# A nanobody against the tRNA-binding domain of phenylalanine–tRNA ligase

How does one binder cover greasy side chains while also satisfying the charges and exposed backbone around them? Burying hydrocarbon is favorable, but a polar group stripped of water needs a new partner. This is the problem posed by the target, the tRNA-binding domain of the phenylalanine–tRNA ligase beta subunit from Parasynechococcus marenigrum. All structures and binding effects described here come from prediction, not measurement.

Target sequence: SARAKGVVVGFVKDREKHPNADKLSVCQVDIGSEESIQIVCGAKNVRAGLHVPVAMVGAELPAVNLTIKSGELRGVSSNGMICSLSELGLATESDGIAELDALTDELPALGAPVA

Starting nanobody: EVQLVESGGGLVQPGRSLTLSCAASGFTVSDYFMGWYRQAPGKQRELVALIFDSYIIYADSVKGRFTISRDNAKNSIYLQMNSLRPEDTALYYCAKNDGEGGLFSPGGADYWGQGTQVTVSS

Predicted structure:
């Protein structure tokens, strides 16, 4: 069976409301690289301080039949995706993005693969 | 009251085209992610296409063949399905997505239509 590819551990450094869309957040996410990546996220549980699965641009998510691309949502760029468990194929249903802090006592390093 | 009404399904031969329509009431379609999902017998419901403003996503299996669009004046979304294949056979659902369960999985949708059947068979 196909597994998700290009999904890494990230840390939400900053979360602000989207200036042009009431239900979206603009997040700065650290994946262990020199610069954070900006991701627009629609989950109500996203907040600064979370460790989350981040699908980078080019990531393959077979559970939802998608390859992640960069995009622009109402004038704000998004260069990745913060994933739920269902999007990773790890659950049939999810309530928002996966909060890795709640799922494991032993978090991998930022940028490490999430399998 | 939120309502989503799909139409346009049918029985067609492989290689043919269909256009699905979804008329929405009780909310403004441009304020939300709107999507087409499908469910084949014995399979889980899967995303086909999603639209929000100018942001459009397609499932890898339908890219280049299907086109989602929105008509704000009619408060409707559409799915143009070209080059239909037997594996596209499914019940197609229109959905309003509030983003809370993940944008691309069925768990992110909070309202669904009843669905319109598309059958592609020789």
């Amino acid at each position: 069976s196909a597994r998700a590819k290009g999904v890494v551990v990230g840390f939400v450094k900053d979360r602000e409301k989207h200036p042009n869309a009431d239900k979206l957040s603009v997040c700065q996410v650290d994946i262990g690289s020199e610069e954070s990546i900006q991701i627009v996220c629609g989950a109500k549980n996203v907040r600064a301080g979370l460790h989350v699965p981040v699908a980078m641009v080019g990531a393959e998510l077979p559970a939802v039949n998608l390859t992640i691309k960069s995009g622009e949502l109402r004038g704000v760029s998004s260069n990745g995706m913060i994933c739920s468990l269902s999007e990773l194929g790890l659950a049939t249903e999810s309530d928002g993005i996966a909060e890795l802090d709640a799922l494991t006592d032993e978090l991998p390093a930022l940028g490490a693969p999430v399998a | 009251e939120v309502q989503l009404v799909e139409s346009g399904g049918g029985l067609v031969q492989p290689g043919r085209s269909l256009t699905l329509s979804c008329a929405a009431s009780g909310f403004t379609v441009s304020d939300y992610f709107m999507g087409w999902y499908r469910q084949a017998p014995g399979k889980q419901r899967e995303l086909v296409a999603l639209i929000f403003d100018s942001y459009i996503i397609y499932a890898d299996s339908v890219k280049g063949r299907f086109t989602i669009s929105r008509d704000n004046a009619k408060n409707s979304i559409y799915l143009q399905m070209n080059s239909l294949r037997p594996e596209d056979t499914a019940l197609y659902y229109c959905a309003k997505n509030d983003g809370e369960g993940g944008l691309f999985s069925p768990g992110g949708a909070d309202y669904w239509g009843q669905g319109t059947q598309v059958t592609v068979s020789s």

Numbering is sequential along each chain, not by an antibody scheme. Each variant is made from the best design so far, called the template.

The nanobody engages with its variable loops, CDR1, CDR2 and CDR3, and with some framework. Its Phe33 rests on target Leu24 and Leu73, and its Phe104 on target Val64, Leu66 and Met81. Framework Asp60 hydrogen-bonds to target Asn65 and Thr67.

## CDR3 and its neighbors among the target's charges

The first variant combines S30Q, E100D and G101R. Binder Ser30 hydrogen-bonds through its backbone to target Arg74, Glu100 has a salt bridge to target Lys44 and a backbone bond to target Gly96, and Gly101 grazes the surface. Predicted binding to the target rises. Gln30 keeps its backbone bond, Asp100 keeps the salt bridge but releases Gly96, and Arg101 brushes target Asp95. A positive charge may suit that acidic neighbor, but no substitution is isolated here. All three enter the template.

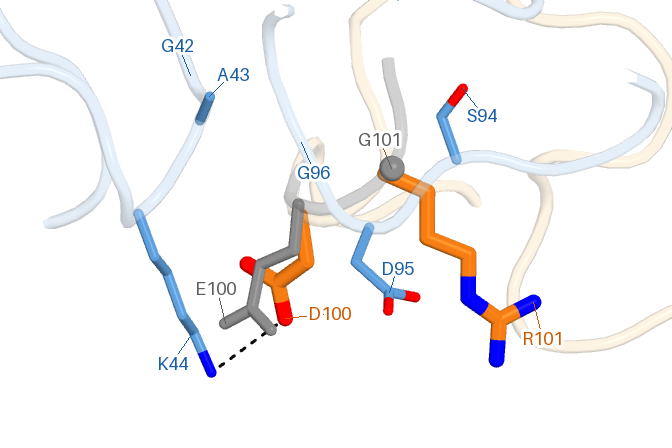
E100D and G101R near target Lys44, Asp95 and Gly96, with old side chains gray, new ones orange and target residues blue. The close-ups each come from a single predicted structure, whose polar contacts are dashed; the discussion ignores those that don't recur across predictions.

Next come S54N and G102R. Binder Ser54 skims target Glu72, and Gly102 skims target Ser84 and Glu87. In silico, the pair should lower affinity. Asn54 has no stable contact, while Arg102 forms a salt bridge with Glu87, bonds to the backbone of target Ile82 and presses against nearby residues. However, binder Asp31 loses a salt bridge to target Arg74, and binder Phe52 and Ile57 lose hydrophobic contacts. Making room for arginine may shift the rest of the nanobody.

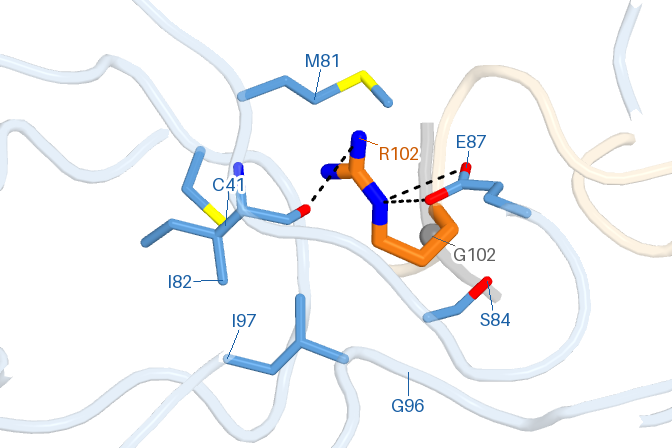
G102R beside target Ile82, Ser84, Glu87, Gly96 and Ile97.

D98T and D100E change binder Asp98, which lightly touches target Lys23, and Asp100, which is salt-bridged to target Lys44. This variant is predicted to be a better binder than the template, and replaces it. Thr98 grazes target Gly42, and the restored Glu100 lies against Lys44 without a salt bridge. These contacts do not explain the gain.

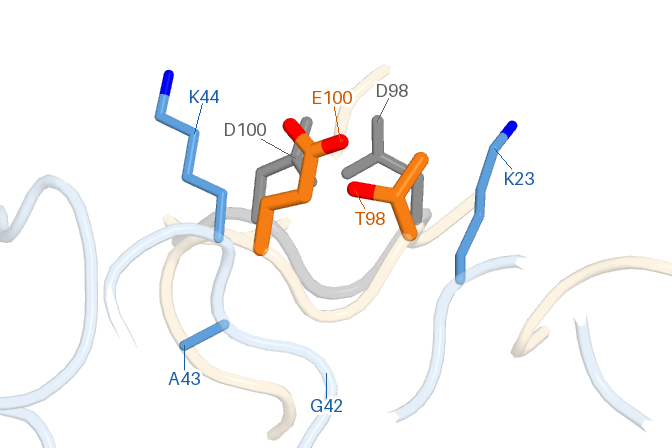
D98T and D100E with target Lys23, Gly42, Ala43 and Lys44.

## CDR3 at the hydrophobic patch and the exposed loops

F104G removes the ring that sits on target Val64, Leu66 and Met81, at a position whose backbone bonds to target Glu87. With this substitution, the modelled complex seems more loosely bound. The backbone bond survives, but the packing is gone, and binder Ile57 leaves target Lys69. The ring probably contributes by shielding this greasy patch from water.

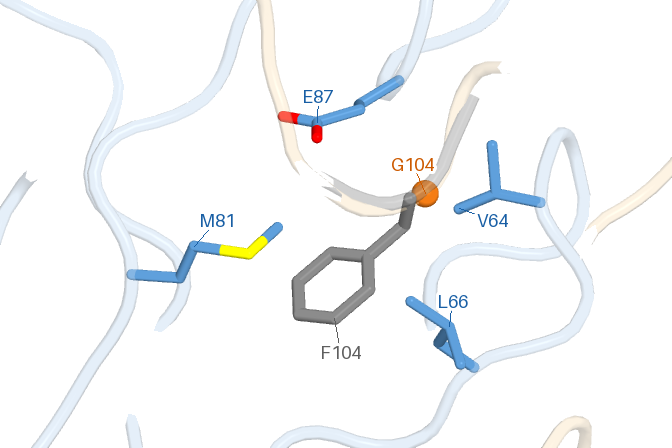
F104G with target Val64, Leu66, Met81 and Glu87.

G99P replaces a glycine whose backbone hydrogen-bonds to that of target Ala43. By the model's reckoning, this variant is a far weaker binder than the template. Pro99 touches target Gly42, but the hydrogen bond disappears, as does the packing of binder Arg101 against target Asp95. Proline has no amide hydrogen to donate and restricts the backbone's shape, and either property could explain the loss.

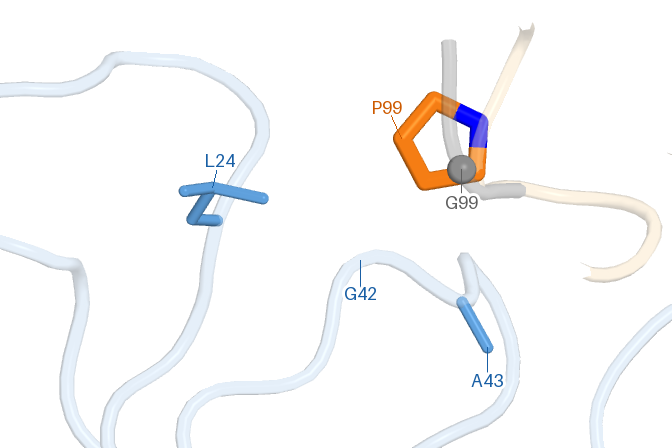
G99P beside target Leu24, Gly42 and Ala43.

G107D adds an acidic side chain where the binder's glycine has no lasting contact with the target. Binding rises, per the model, and Asp107 joins the template. It hydrogen-bonds to target Ser86 and the backbone of target Ser94, and rests against target Glu93. Binder Glu100 also gains a backbone bond to target Lys44. An acid beside a glutamate might look unpromising, but the short carboxylate seems well placed to reach hydrogen-bond donors.

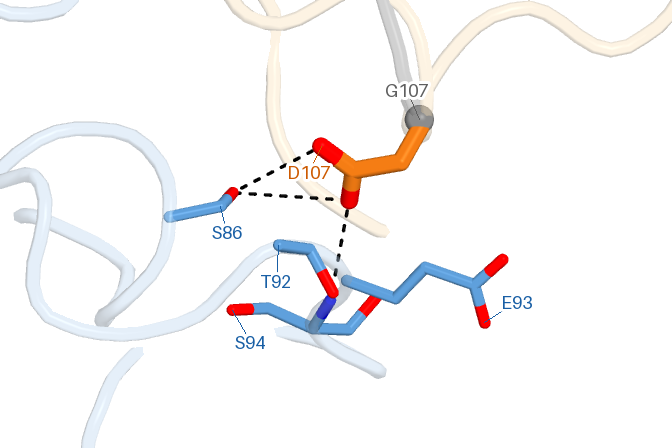
G107D among target Ser86, Thr92, Glu93 and Ser94.

G99P is now tried on the updated template, where Gly99 still pairs with the backbone of target Ala43. In silico, it should lower affinity. Pro99 contacts target Leu24 and Gly42, and binder Glu100 gains a salt bridge to target Lys23. These additions apparently cannot repay the loss of the Ala43 bond and of a bond from binder Ser105 to target Ser86.

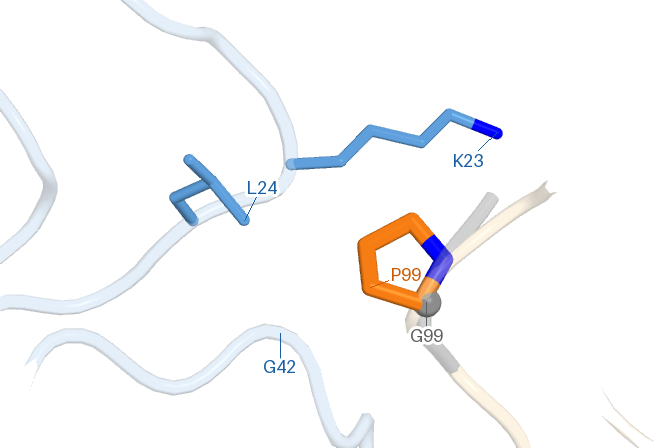
G99P with target Lys23, Leu24 and Gly42.

## Contacts across the binding loops

D53I, Y55F and S105N arrive together. Binder Asp53 lies against target Arg74, Tyr55 covers target Gly71 and Leu73, and Ser105 hydrogen-bonds to target Ser86. The variant is predicted to be a far worse binder than the template. It cannot be placed reliably on the target, so its contacts are unknown. Removing an acid near arginine, deleting a hydroxyl or enlarging a small hydrogen-bonding residue could each contribute.

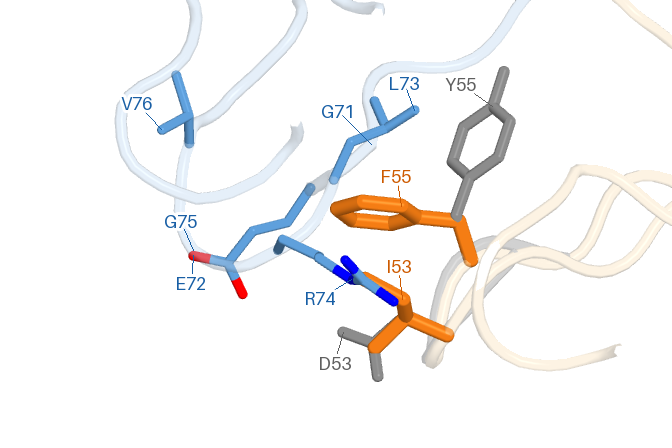
D53I and Y55F near target Gly71, Leu73 and Arg74, with the variant laid onto the template's pose.

E100D alone shortens the side chain lying along target Lys44, at a position that also pairs with that lysine's backbone. The modelled complex seems more loosely bound. Asp100 retains both kinds of contact, so they offer no clear explanation, though glutamate's extra methylene may fit better. This substitution was part of the first variant, a reminder that a favorable combination does not vouch for each member.

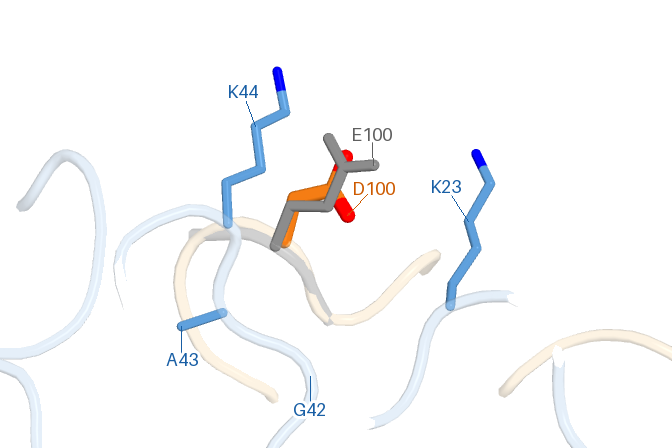
E100D near target Lys23, Gly42, Ala43 and Lys44.

The next variant carries F33M, Y58M and D107T. Binder Phe33 sits on target Leu24 and Leu73, Tyr58 grazes target Leu66, and Asp107 links target Ser86 and Ser94. By the model's reckoning, it binds far more weakly than the template. Met33 makes no steady contact, Met58 still grazes Leu66, and Thr107 keeps only the Ser86 bond. Backbone bonds from binder Glu100 and Leu103 also vanish. Losing the ring at 33 and the carboxylate at 107 are both plausible causes.

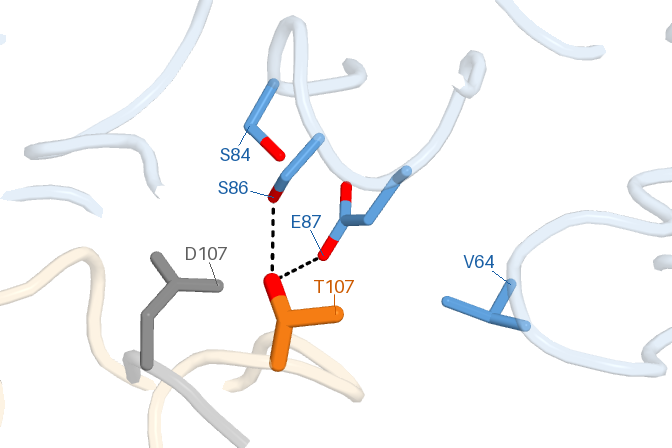
D107T near target Ser84, Ser86 and Glu87, with the old binder laid onto the new pose.

Q30S, F104P and D107G alter the binder residues that meet target Arg74, the patch around target Val64, and target Ser86 and Ser94, respectively. Predicted binding drops sharply, and no dependable pose emerges. Earlier single substitutions favor both Phe104 and Asp107 over glycine, so removing them together probably accounts for much of the drop.

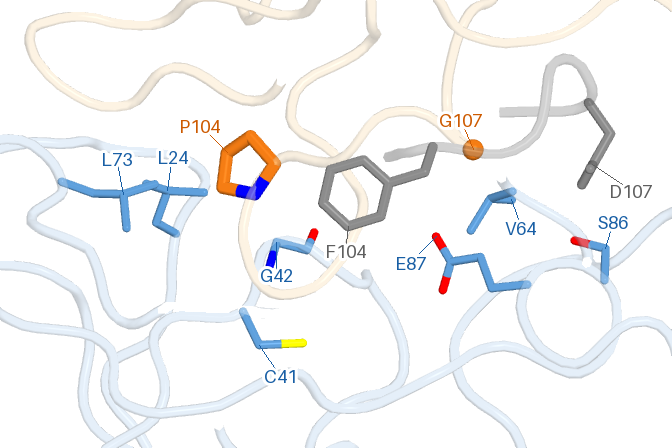
F104P and D107G near target Val64, Ser86 and Glu87, with the variant laid onto the template's pose.

L103R changes a leucine that hydrogen-bonds to target Glu87 through its backbone. In silico, it should greatly lower affinity. The model finds no convincing arrangement for the complex, leaving the cause uncertain. Leucine may help shape CDR3, or arginine may bring charge into nonpolar surroundings. A nearby glutamate is evidently not reason enough to add a positive charge.

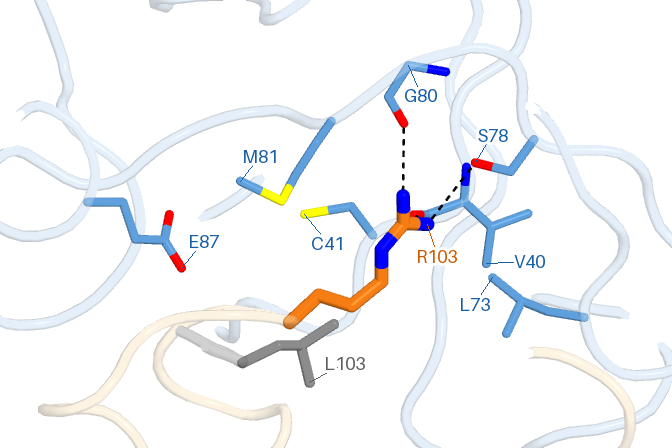
L103R with target Val40, Leu73, Met81 and Glu87.

E100D, R101G and D107L follow. Binder Glu100 holds target Lys44, Arg101 lies against target Asp95, and Asp107 bonds to target Ser86 and Ser94. The variant is expected to be a far worse binder than the template. Asp100 bonds to the backbone of target Gly96 but sits near the like charge of Asp95, while Gly101 and Leu107 make only glancing contacts. Other contacts rearrange too. Repulsion and lost hydrogen bonds may share the blame.

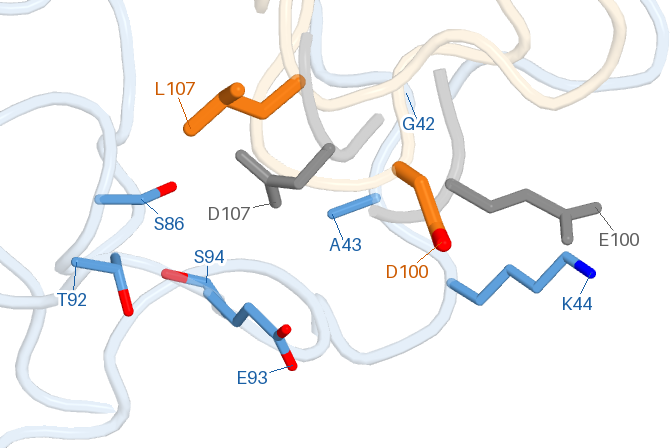
E100D and D107L with target Lys44, Ser86, Thr92 and Ser94.

R101Y replaces only the arginine that rests on target Asp95. The modelled complex seems much more loosely bound. Tyr101 still contacts Asp95 and adds target Gly96, and binder Glu100 gains a salt bridge to target Lys44, though framework Leu47 leaves target Leu66. Since local packing persists, the missing positive charge is a reasonable suspect, even though Arg101 shows no salt bridge.

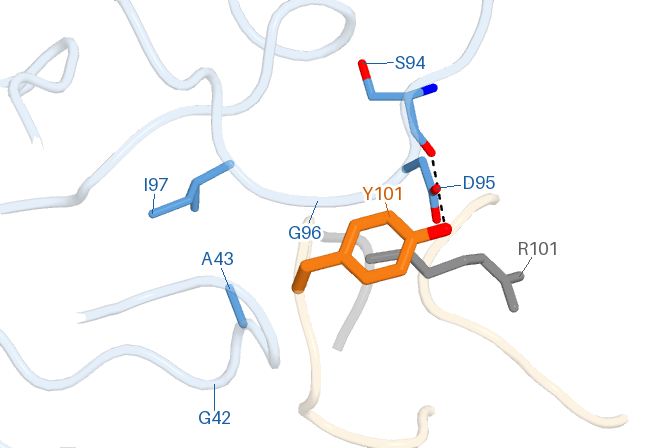
R101Y beside target Ser94, Asp95, Gly96 and Ile97.

Q30S, F52N and D107R span the three loops. Binder Gln30 bonds to target Arg74, Phe52 lies on target Leu24 and Arg74, and Asp107 sits among target Ser86, Glu93 and Ser94. By the model's reckoning, the variant is a far weaker binder, with no trustworthy pose. Asparagine probably cannot replace the ring's broad surface, and arginine cannot accept hydrogen bonds as aspartate does, but the effects cannot be separated.

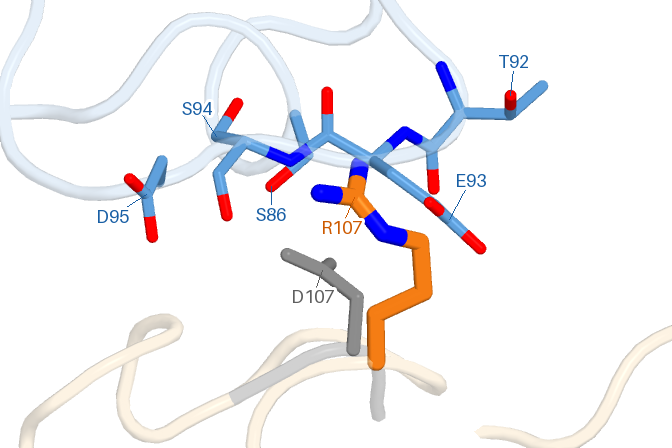
D107R near target Ser86, Glu93, Ser94 and Asp95, with the variant laid onto the template's pose.

Another variant combines Y55K, G102E and D107G. Binder Tyr55 covers target Gly71 and Leu73, Gly102 brushes target Glu87, and Asp107 bonds to target Ser86 and Ser94. Binding falls steeply, per the model, and the nanobody's placement is uncertain. Glu102 may crowd or repel Glu87, on top of the loss of an aromatic ring and the favored aspartate.

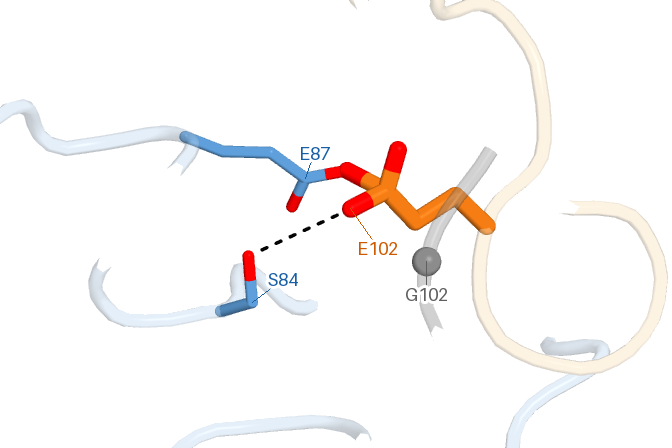
G102E beside target Ser84 and Glu87.

F33Y adds a hydroxyl to the binder ring that rests on target Leu24 and Leu73. In silico, it should lower affinity severely. No reliable pose is available to show why. One inference is that the leucines leave the hydroxyl neither room nor a hydrogen-bond partner.

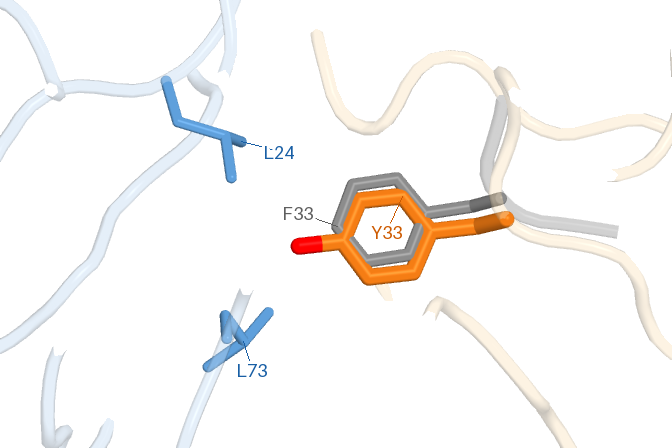
F33Y with target Leu24 and Leu73.

## The whole interface

The best design is the template established by G107D. It carries S30Q, D98T, G101R and G107D, with position 100 back at glutamate. Its interface is modelled with confidence, and it is predicted to bind far better than the starting nanobody.

Final sequence: EVQLVESGGGLVQPGRSLTLSCAASGFTVQDYFMGWYRQAPGKQRELVALIFDSYIIYADSVKGRFTISRDNAKNSIYLQMNSLRPEDTALYYCAKNTGERGLFSPDGADYWGQGTQVTVSS

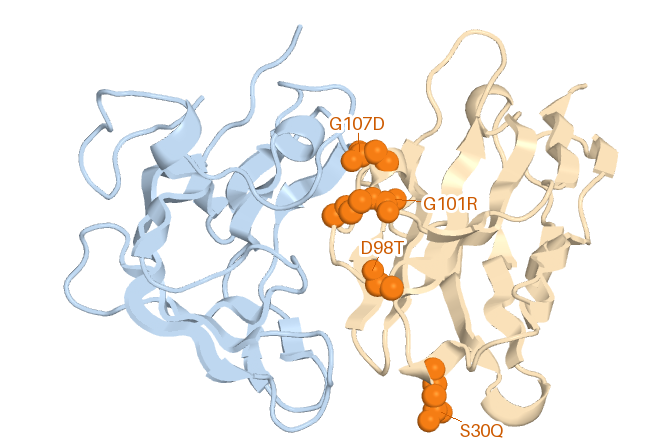
The final complex, with the target pale blue, the binder pale orange and side chains that differ from the start as orange spheres.

The predictions favor a binder that covers the target's hydrophobic patches with phenylalanine: Phe33 on Leu24 and Leu73, and Phe104 on Val64, Leu66 and Met81. Binder Phe52 and Tyr55 extend that cover, though neither is tested alone, and the hydrogen bonds of framework Asp60 are never probed.

Along CDR3, the predictions favor glycine at 99 for backbone pairing with target Ala43, glutamate over aspartate at 100 beside target Lys44, and arginine at 101 beside target Asp95. They also favor keeping leucine at 103 and placing aspartate at 107, within reach of target Ser86 and Ser94.

On the same evidence, avoid tyrosine at binder positions 33 and 101, proline at 99, arginine at 103 and loss of the ring at 104. Large charged residues at 102 also look unfavorable, although they appear only in combinations. A new salt bridge does not ensure better predicted binding here, so weigh each added contact against what the rest of the interface gives up.